# Editing a nanobody against a HigA family antidote protein

The target was a HigA family addiction module antidote protein from the Terrabacteria group: MNIMANIRRFHPGMYIKETLEAMEMTAREFSARTGIYERTLSAIINGNEDITFDIAYKLSLYFYNSVNYWTNLQNQYNLYTYEIESEKEL

The starting binder was a nanobody: QVKLEESGGGLVQAGGSLRLSCAASGSTDSINVMGWFRQAPGKEREFVADILIGTGSTYYADSVKGRFTIYRDNYKNTVYLQMNSLKPEDTAVYYCNAFVFDTIKLYWGQGTQVTVSS

Predicted starting complex, target first:
């Protein structure tokens, strides 16, 4: 299954939560490895904070992927949310 | 698929050393993280160490920091755990694992026994 094909309906934090569950890693353990504060990580996972450029950089170092991978996840969610709100106005 | 095979376990006296090896085979190009966990009889499996394959960054449990070293050789498919100053508390089955981010899959080896006697 291509996880990317379904991800725009959910805040990127849900994707991070599912990844940590699959790794059998707690948010505290991931915070220690990435330098993302546990409070910030929890807020992102719960959908209360966006993935900023700083967070995207730290994630890209851990997973050895691009910063744009993470910022695009956030942008796709924001676009989806905007589209849903725009359809309600019609 | 990824297959992991651990080796290097055995019986050693307290204060001694062992080196564990974990050889990965199959679709290994996509492995992001490799690590070691251990499980003593009657206890839950616990984290020991891991290494990020892309950057070489390492992380250790507090209980082994300074005594154990995880490293990857130049052949890329094998990760080692050098265990020094071993204590009876280090007695456990040691498991290697590997995580593939692209498929969100965690793979485990079958484990190797380490027994530290006093």
């Amino acid at each position: 299954m291509n996880i990317m094909a379904n991800i725009r309906r959910f805040h990127p934090g849900m994707y991070i939560k599912e990844t940590l569950e699959a790794m059998e890693m707690t948010a505290r353990e991931f915070s220690a490895r990435t330098g993302i504060y546990e409070r910030t990580l929890s807020a992102i996972i719960n959908g209360n904070e966006d993935i900023t450029f700083d967070i995207a950089y730290k994630l890209s170092l851990y997973f050895y992927n691009s910063v744009n991978y993470w910022t695009n996840l956030q942008n796709q969610y924001n676009l989806y949310t905007y589209e849903i709100e725009s359809e309600k106005e019609l | 698929q990824v297959k992991l095979e651990e080796s290097g376990g055995g019986l050693v006296q307290a204060g001694g050393s062992l080196r564990l090896s974990c050889a990965a085979s199959g679709s290994t190009d996509s492995i992001n993280v490799m690590g070691w966990f251990r499980q003593a009889p009657g206890k839950e499996r616990e984290f020991v160490a891991d290494i990020l394959i892309g950057t070489g960054s390492t992380y250790y449990a507090d209980s082994v920091k300074g005594r154990f070293t995880i490293y990857r050789d130049n052949y890329k498919n094998t990760v080692y755990l050098q265990m020094n100053s071993l204590k009876p508390e280090d007695t456990a089955v040691y498991y290697c694992n590997a995580f593939v981010f692209d498929t969100i899959k965690l793979y485990w080896g079958q484990g190797t026994q380490v027994t530290v006697s006093s």

The site was largely helical. The nanobody's CDR3 loop covered a mostly nonpolar patch including target Thr19, Met23, Phe63 and Trp70, while CDR1 and CDR2 met target Tyr62 through Tyr64. Salt bridges joined binder Arg45 to target Glu24 and binder Asp50 to target Arg33. Numbering is sequential along each chain, not by an antibody scheme.

All structures were modelled, and every binding outcome was predicted from them, not measured. Each variant was made from the running best, initially the starting nanobody, and compared with it.

## p.Tyr59Ser

Tyr59 in CDR2 rested against target Ala32 and Arg33. With serine there, predicted affinity decreased sharply. No reliable binding pose emerged, suggesting that the ring gave target Arg33 support that a short polar side chain could not.

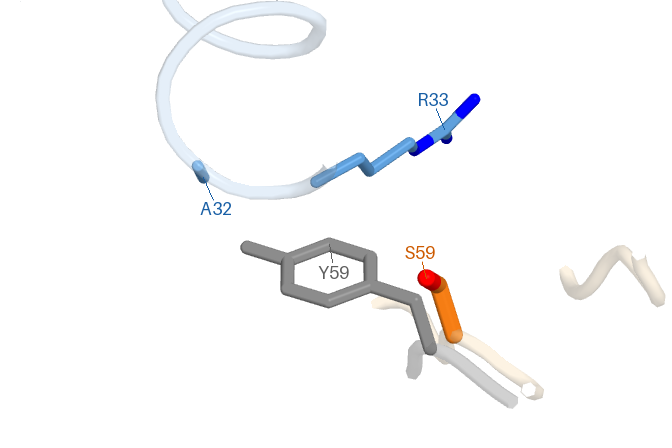
Binder p.Tyr59Ser is shown with the old side chain gray, the new one orange, and target Ala32 and Arg33 blue. Throughout, dashed lines are the polar contacts of just the one model drawn; the description keeps to bonds found in a majority of the models.

## p.Leu52Phe + p.Leu106Phe

Leu52 in CDR2 touched target Tyr62, and Leu106 in CDR3 touched target Met23 and Glu24. Making both phenylalanine was expected to reduce affinity greatly. The binder could not be placed with confidence, perhaps because rigid rings fitted poorly into the leucines' spaces.

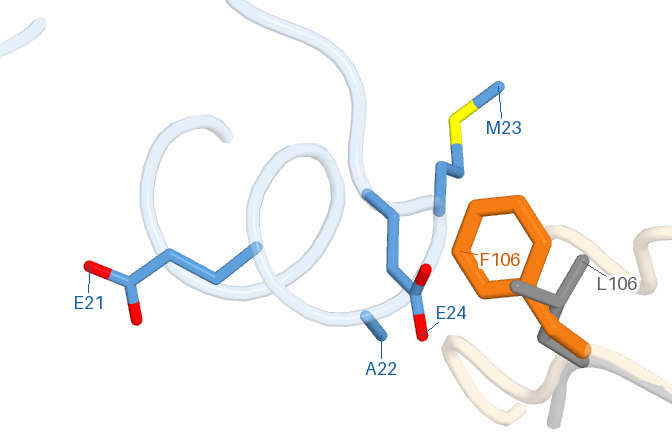
Binder p.Leu106Phe, laid onto the earlier pose, appears beside target Met23 and Glu24.

## p.Asp50Phe + p.Tyr59Glu + p.Phe101Met

Binder Asp50 and Tyr59 both engaged target Arg33, while Phe101 in CDR3 sat among target Thr19, Phe63, Tyr69 and Trp70. Predicted affinity decreased steeply, leaving no dependable pose. Removing both a charge partner and a ring from target Arg33 was a plausible cause, though the edits' effects could not be separated.

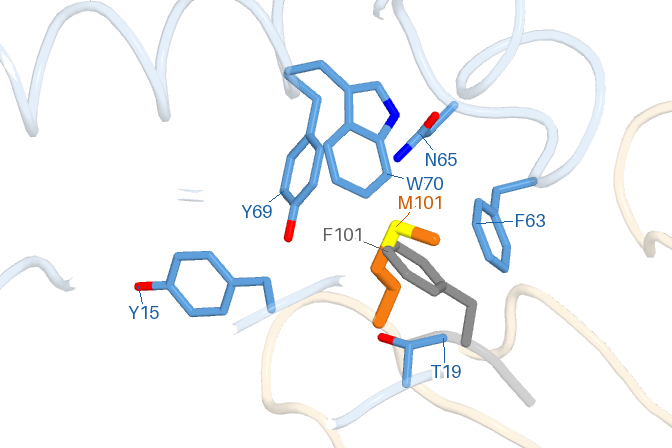
Binder p.Phe101Met is drawn with target Thr19, Phe63, Tyr69 and Trp70.

## p.Gly54Glu

Gly54 in CDR2 only grazed target Tyr64. Glutamate was expected to enhance affinity, and this variant became the running best. Glu54 lay against the tyrosine, probably because its methylene groups offered a packing surface that glycine lacked.

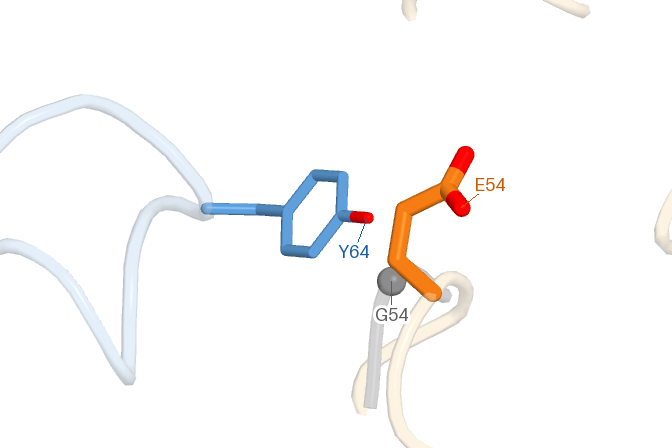
Binder p.Gly54Glu appears beside target Tyr64.

## p.Phe99Trp

Phe99 in CDR3 covered target Thr19, Ala22 and Met23. Tryptophan brought a large decrease in predicted affinity. No convincing complex formed in the model, so the double ring may have been too bulky for this helical surface.

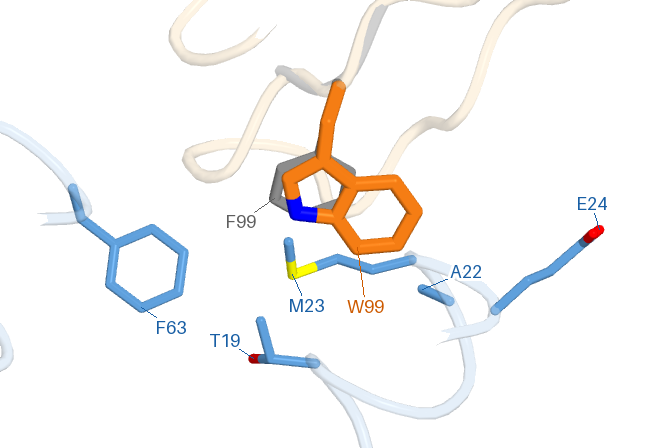
Binder p.Phe99Trp is overlaid on the earlier pose near target Thr19, Ala22 and Met23.

## p.Asn32Asp + p.Ile104Val

Asn32 in CDR1 hydrogen-bonded to the backbone of target Phe63, and Ile104 in CDR3 touched target Thr19. The pair was expected to reduce affinity severely. The binder shifted pose, with Val104 against target Tyr57 and Lys58 and Asp32 lacking a steady partner. Losing asparagine's hydrogen-bond donor may have contributed, but neither edit was tried alone.

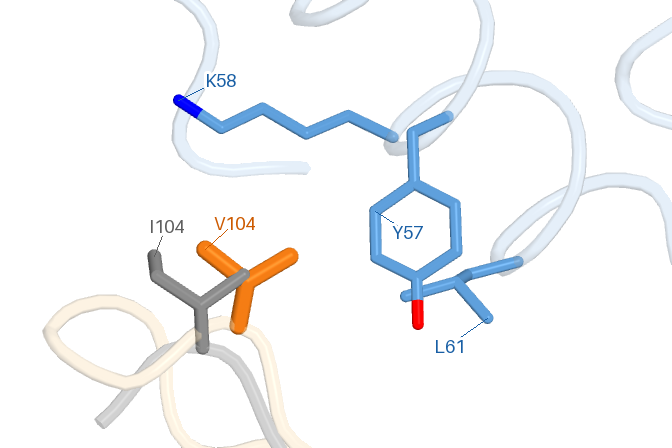
Binder p.Ile104Val appears with target Tyr57, Lys58 and Leu61, the old binder laid onto the new pose.

## p.Thr55Arg + p.Phe99Gly

Thr55 in CDR2 leaned on target Tyr64, and binder Phe99 on target Thr19, Ala22 and Met23. Predicted affinity decreased greatly, and the pose became uncertain. Glycine probably left the helix uncovered, although the long arginine could also have interfered.

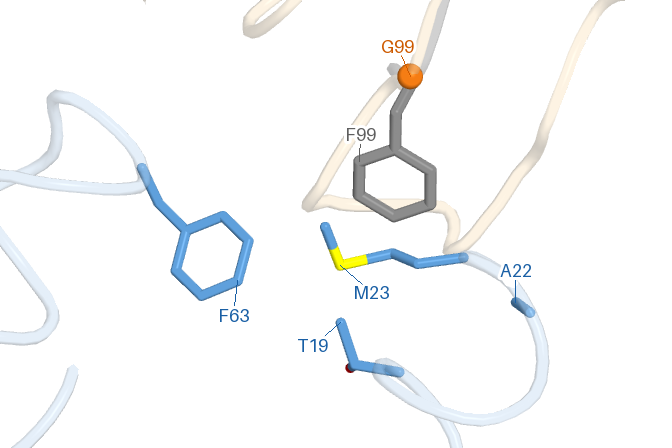
Binder p.Phe99Gly, placed on the earlier pose, faces target Thr19, Ala22 and Met23.

## p.Leu52Met + p.Tyr59Trp + p.Ile104Pro

Binder Leu52 contacted target Tyr62, binder Tyr59 met target Ala32 and Arg33, and binder Ile104 met target Thr19. Together the edits were expected to reduce affinity.

Met52 and Trp59 kept target Tyr62 and Arg33, respectively, and Pro104 touched target Tyr15, Thr19 and Ala22. The backbone of binder Phe101 gained a hydrogen bond to target Tyr15, while framework Phe47 lost target Arg33. These mixed changes did not clearly explain the result.

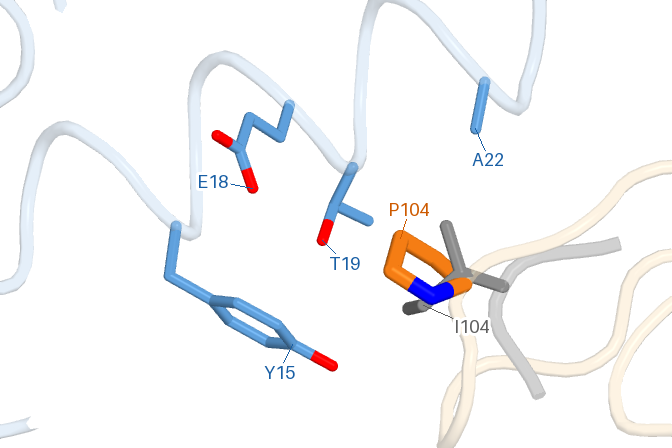
Binder p.Ile104Pro is shown with target Tyr15, Glu18, Thr19 and Ala22.

## p.Val33Thr + p.Phe99Asn + p.Leu106Val

Val33 in CDR1 touched target Tyr62, while binder Phe99 and Leu106 shared target Met23 and its neighbours. A steep decrease in predicted affinity followed, with no trustworthy pose. Each replacement was smaller or more polar, so together they probably eroded nonpolar packing.

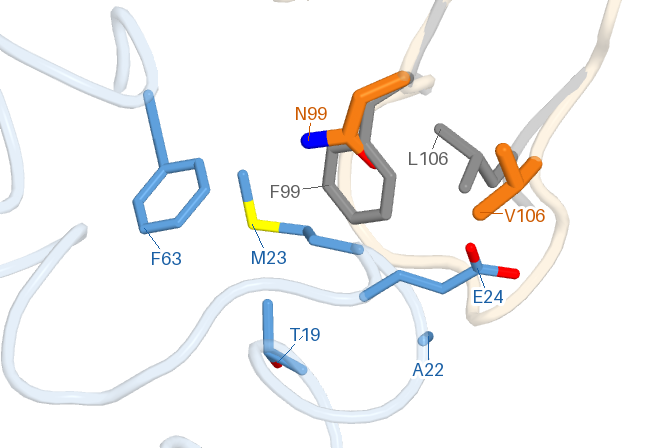
Binder p.Phe99Asn + p.Leu106Val is superimposed on the earlier pose beside target Thr19, Ala22, Met23 and Glu24.

## p.Phe101Tyr + p.Leu106Met

Binder Phe101 nestled among target Tyr15, Thr19, Phe63, Tyr69 and Trp70, and binder Leu106 met target Met23 and Glu24. This combination was expected to reduce affinity strongly, and it yielded no reliable pose. The aromatic pocket may have lacked room for an added hydroxyl, though methionine's share was unknown.

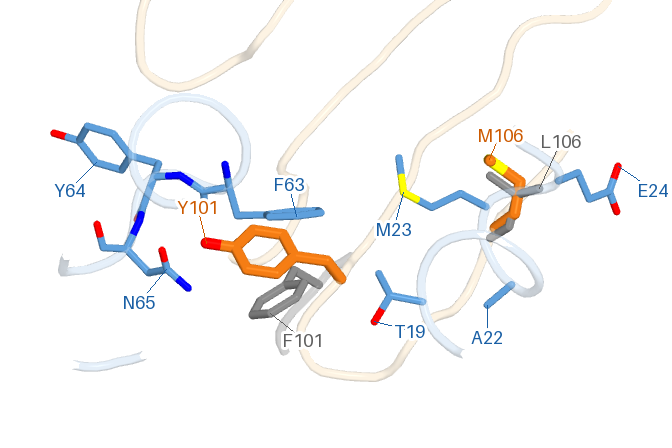
Binder p.Phe101Tyr + p.Leu106Met is laid onto the earlier pose near target Thr19, Met23, Glu24 and Phe63.

## p.Phe99Pro

Proline replaced binder Phe99, the ring over target Thr19, Ala22 and Met23. Predicted affinity decreased sharply. The binder adopted another pose, with Pro99 touching target Leu61. Losing the ring, restricting the backbone or both likely undid the original fit.

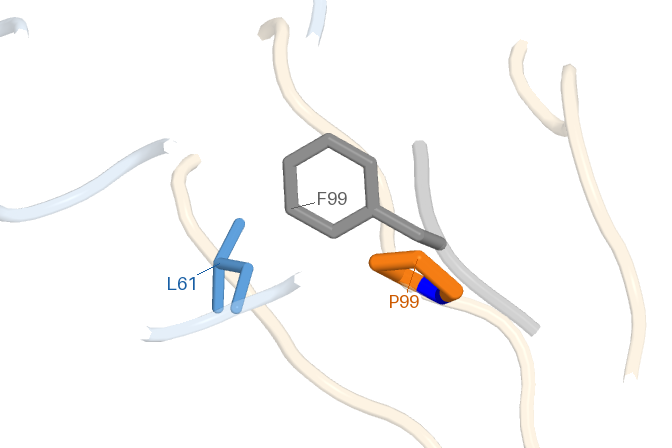
Binder p.Phe99Pro appears by target Leu61, with the old binder laid onto the new pose.

## p.Tyr59Thr + p.Phe101Trp

Binder Tyr59 lay on target Ala32 and Arg33, and binder Phe101 occupied the target's aromatic pocket. The decrease in predicted affinity was large, and no credible pose remained. Threonine removed a ring, as serine had, while tryptophan may have overfilled the pocket.

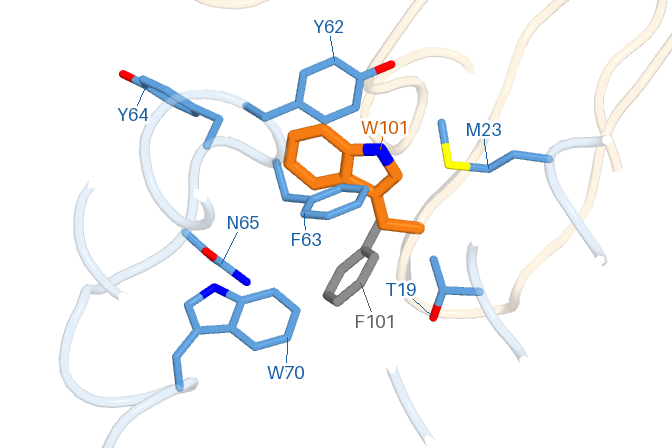
Binder p.Phe101Trp is overlaid on the earlier pose among target Thr19, Phe63 and Trp70.

## p.Leu106Phe

Binder Leu106, against target Met23 and Glu24, now became phenylalanine on its own. This was expected to reduce affinity greatly. Again the binder found no dependable placement, suggesting that a broad ring fitted badly here and could alone have accounted for the double-phenylalanine result.

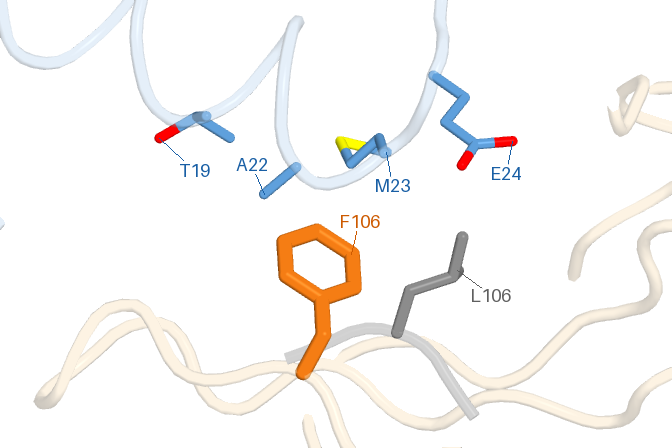
Binder p.Leu106Phe is drawn beside target Ala22, Met23 and Glu24.

## p.Asn32Phe + p.Leu106Lys

Binder Asn32 hydrogen-bonded to the backbone of target Phe63, and binder Leu106 rested on target Met23 and Glu24. Predicted affinity increased, and both edits joined Glu54 in the running best.

Phe32 contacted target Met23, Tyr62 and Phe63. Lys106 lay along target Met23 and hydrogen-bonded to its backbone, a role plausibly suited to a flexible chain with a polar tip. Framework Phe37 reached target Glu24, and binder Ile104 traded target Thr19 for Tyr15 and Glu18. Binder Phe47 and Tyr59 lost target Arg33 and Ala32, respectively. Neither edit could take sole credit.

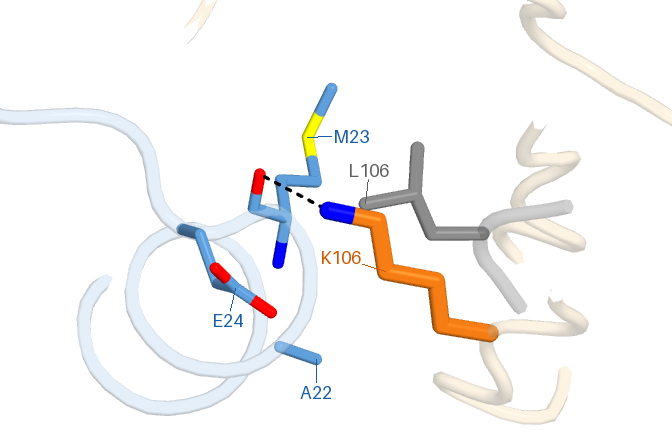
Binder p.Leu106Lys is shown with target Ala22, Met23 and Glu24.

## p.Leu52Phe

Binder Leu52 sat against target Tyr62. With phenylalanine, predicted affinity decreased steeply. Phe52 still touched that tyrosine, but binder Phe32 lost target Met23 and Tyr62, as though the two rings competed for space.

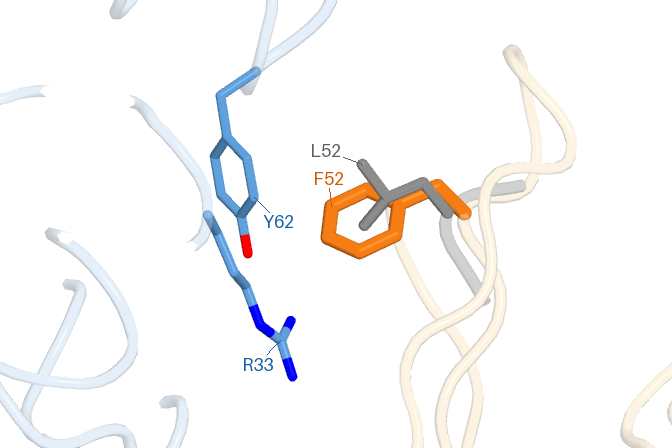
Binder p.Leu52Phe appears with target Arg33 and Tyr62.

## p.Phe32Asn + p.Leu52Met + p.Phe101Leu

Binder Phe32 touched target Met23, Tyr62 and Phe63, binder Leu52 shared that tyrosine, and binder Phe101 filled the aromatic pocket. These edits were expected to enhance affinity, and all entered the running best.

The restored Asn32 only brushed target Phe63, but Met52 reached both target Tyr62 and Phe63. Leu101 kept the pocket's aromatic contacts, and its backbone hydrogen-bonded to target Tyr15, while binder Asp102 gained a hydrogen bond to target Tyr69. A smaller pocket residue may have let CDR3 settle closer, although no edit was isolated.

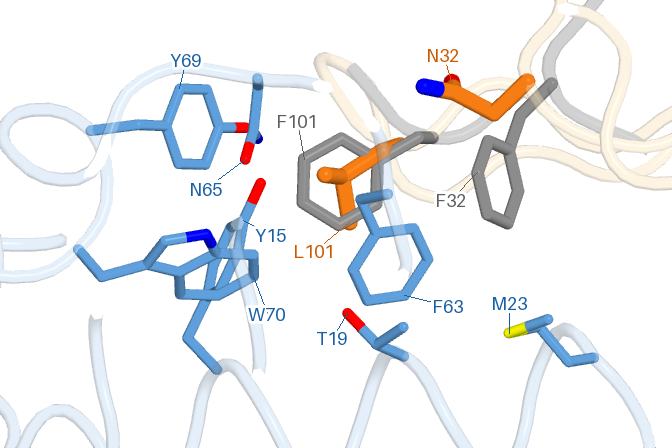
Binder p.Phe32Asn + p.Phe101Leu is drawn with target Tyr15, Met23, Phe63, Tyr69 and Trp70.

## p.Asn32Val + p.Tyr59Phe + p.Ile104Trp

Binder Asn32 skimmed target Phe63, binder Tyr59 met target Arg33 and Tyr62, and binder Ile104 touched target Met4, Tyr15 and Glu18. Predicted affinity decreased.

Val32 and Phe59 kept their predecessors' contacts. Trp104 spread over target Ile3, Tyr15, Glu18 and Thr19, hydrogen-bonding to the last. However, binder Met52 lost target Phe63, and binder Leu101 lost both its packing and its hydrogen bond with target Tyr15. The bulky tryptophan may have displaced the loop.

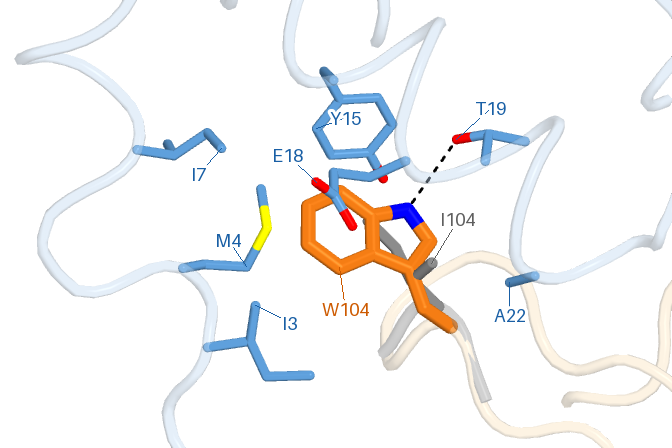
Binder p.Ile104Trp appears among target Ile3, Met4, Tyr15, Glu18 and Thr19.

## p.Ile104Arg + p.Lys106Leu

Binder Ile104 lay against target Met4, Tyr15 and Glu18, while binder Lys106 hydrogen-bonded to target Met23 and by now formed a salt bridge with target Glu24. Replacing both was expected to reduce affinity.

Arg104 formed a salt bridge with target Glu18, and CDR1 regained contacts with target Tyr62 and Phe63. Leu106 offered only packing, however, and other losses included the hydrogen bond from binder Leu101 to target Tyr15. The lost polar interactions probably outweighed the gains.

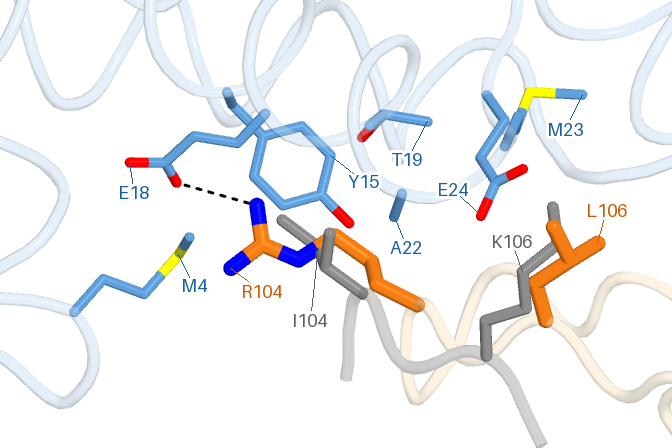
Binder p.Ile104Arg + p.Lys106Leu is shown with target Tyr15, Glu18, Met23 and Glu24.

## p.Leu52Met + p.Gly54Glu + p.Phe101Leu + p.Leu106Lys

The overall best design carried these four edits, together expected to enhance affinity greatly over the start, and its interface was modelled with confidence.

Its sequence was: QVKLEESGGGLVQAGGSLRLSCAASGSTDSINVMGWFRQAPGKEREFVADIMIETGSTYYADSVKGRFTIYRDNYKNTVYLQMNSLKPEDTAVYYCNAFVLDTIKKYWGQGTQVTVSS

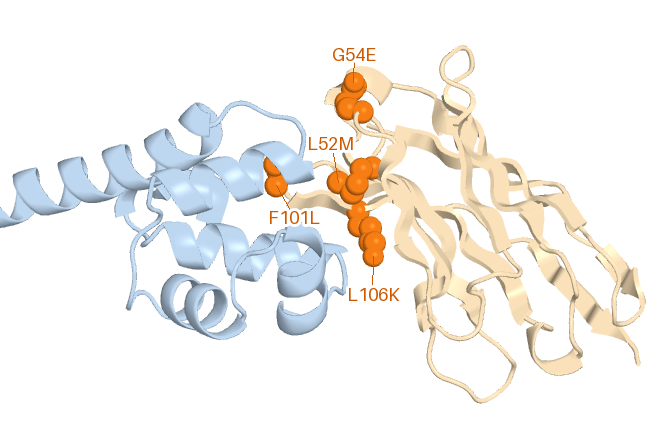
The final complex shows the target in pale blue and the binder in pale orange, with side chains that differ from the start as orange spheres.

## What this target wants from a binder

The predictions favored a closely fitted nonpolar core in CDR3: Phe99 over target Thr19, Ala22 and Met23, Leu101 in the aromatic pocket, and Ile104 beside target Tyr15. In CDR2 they favored flexible Met52 against target Tyr62 and Phe63, Glu54 and Thr55 against target Tyr64, and aromatic Tyr59 on target Arg33.

Around this core they favored polar partners: binder Arg45 and Lys106 for target Glu24, binder Asp50 for target Arg33, and binder Asp102 for target Tyr69. Of the retained edits, only Glu54 was tried alone.

The predictions disfavored replacing binder Phe99, removing the ring at binder position 59, and placing phenylalanine at 52 or 106. Larger side chains at binder positions 101 and 104 also fared poorly, though only combinations were tried. Added contacts alone did not ensure higher predicted affinity.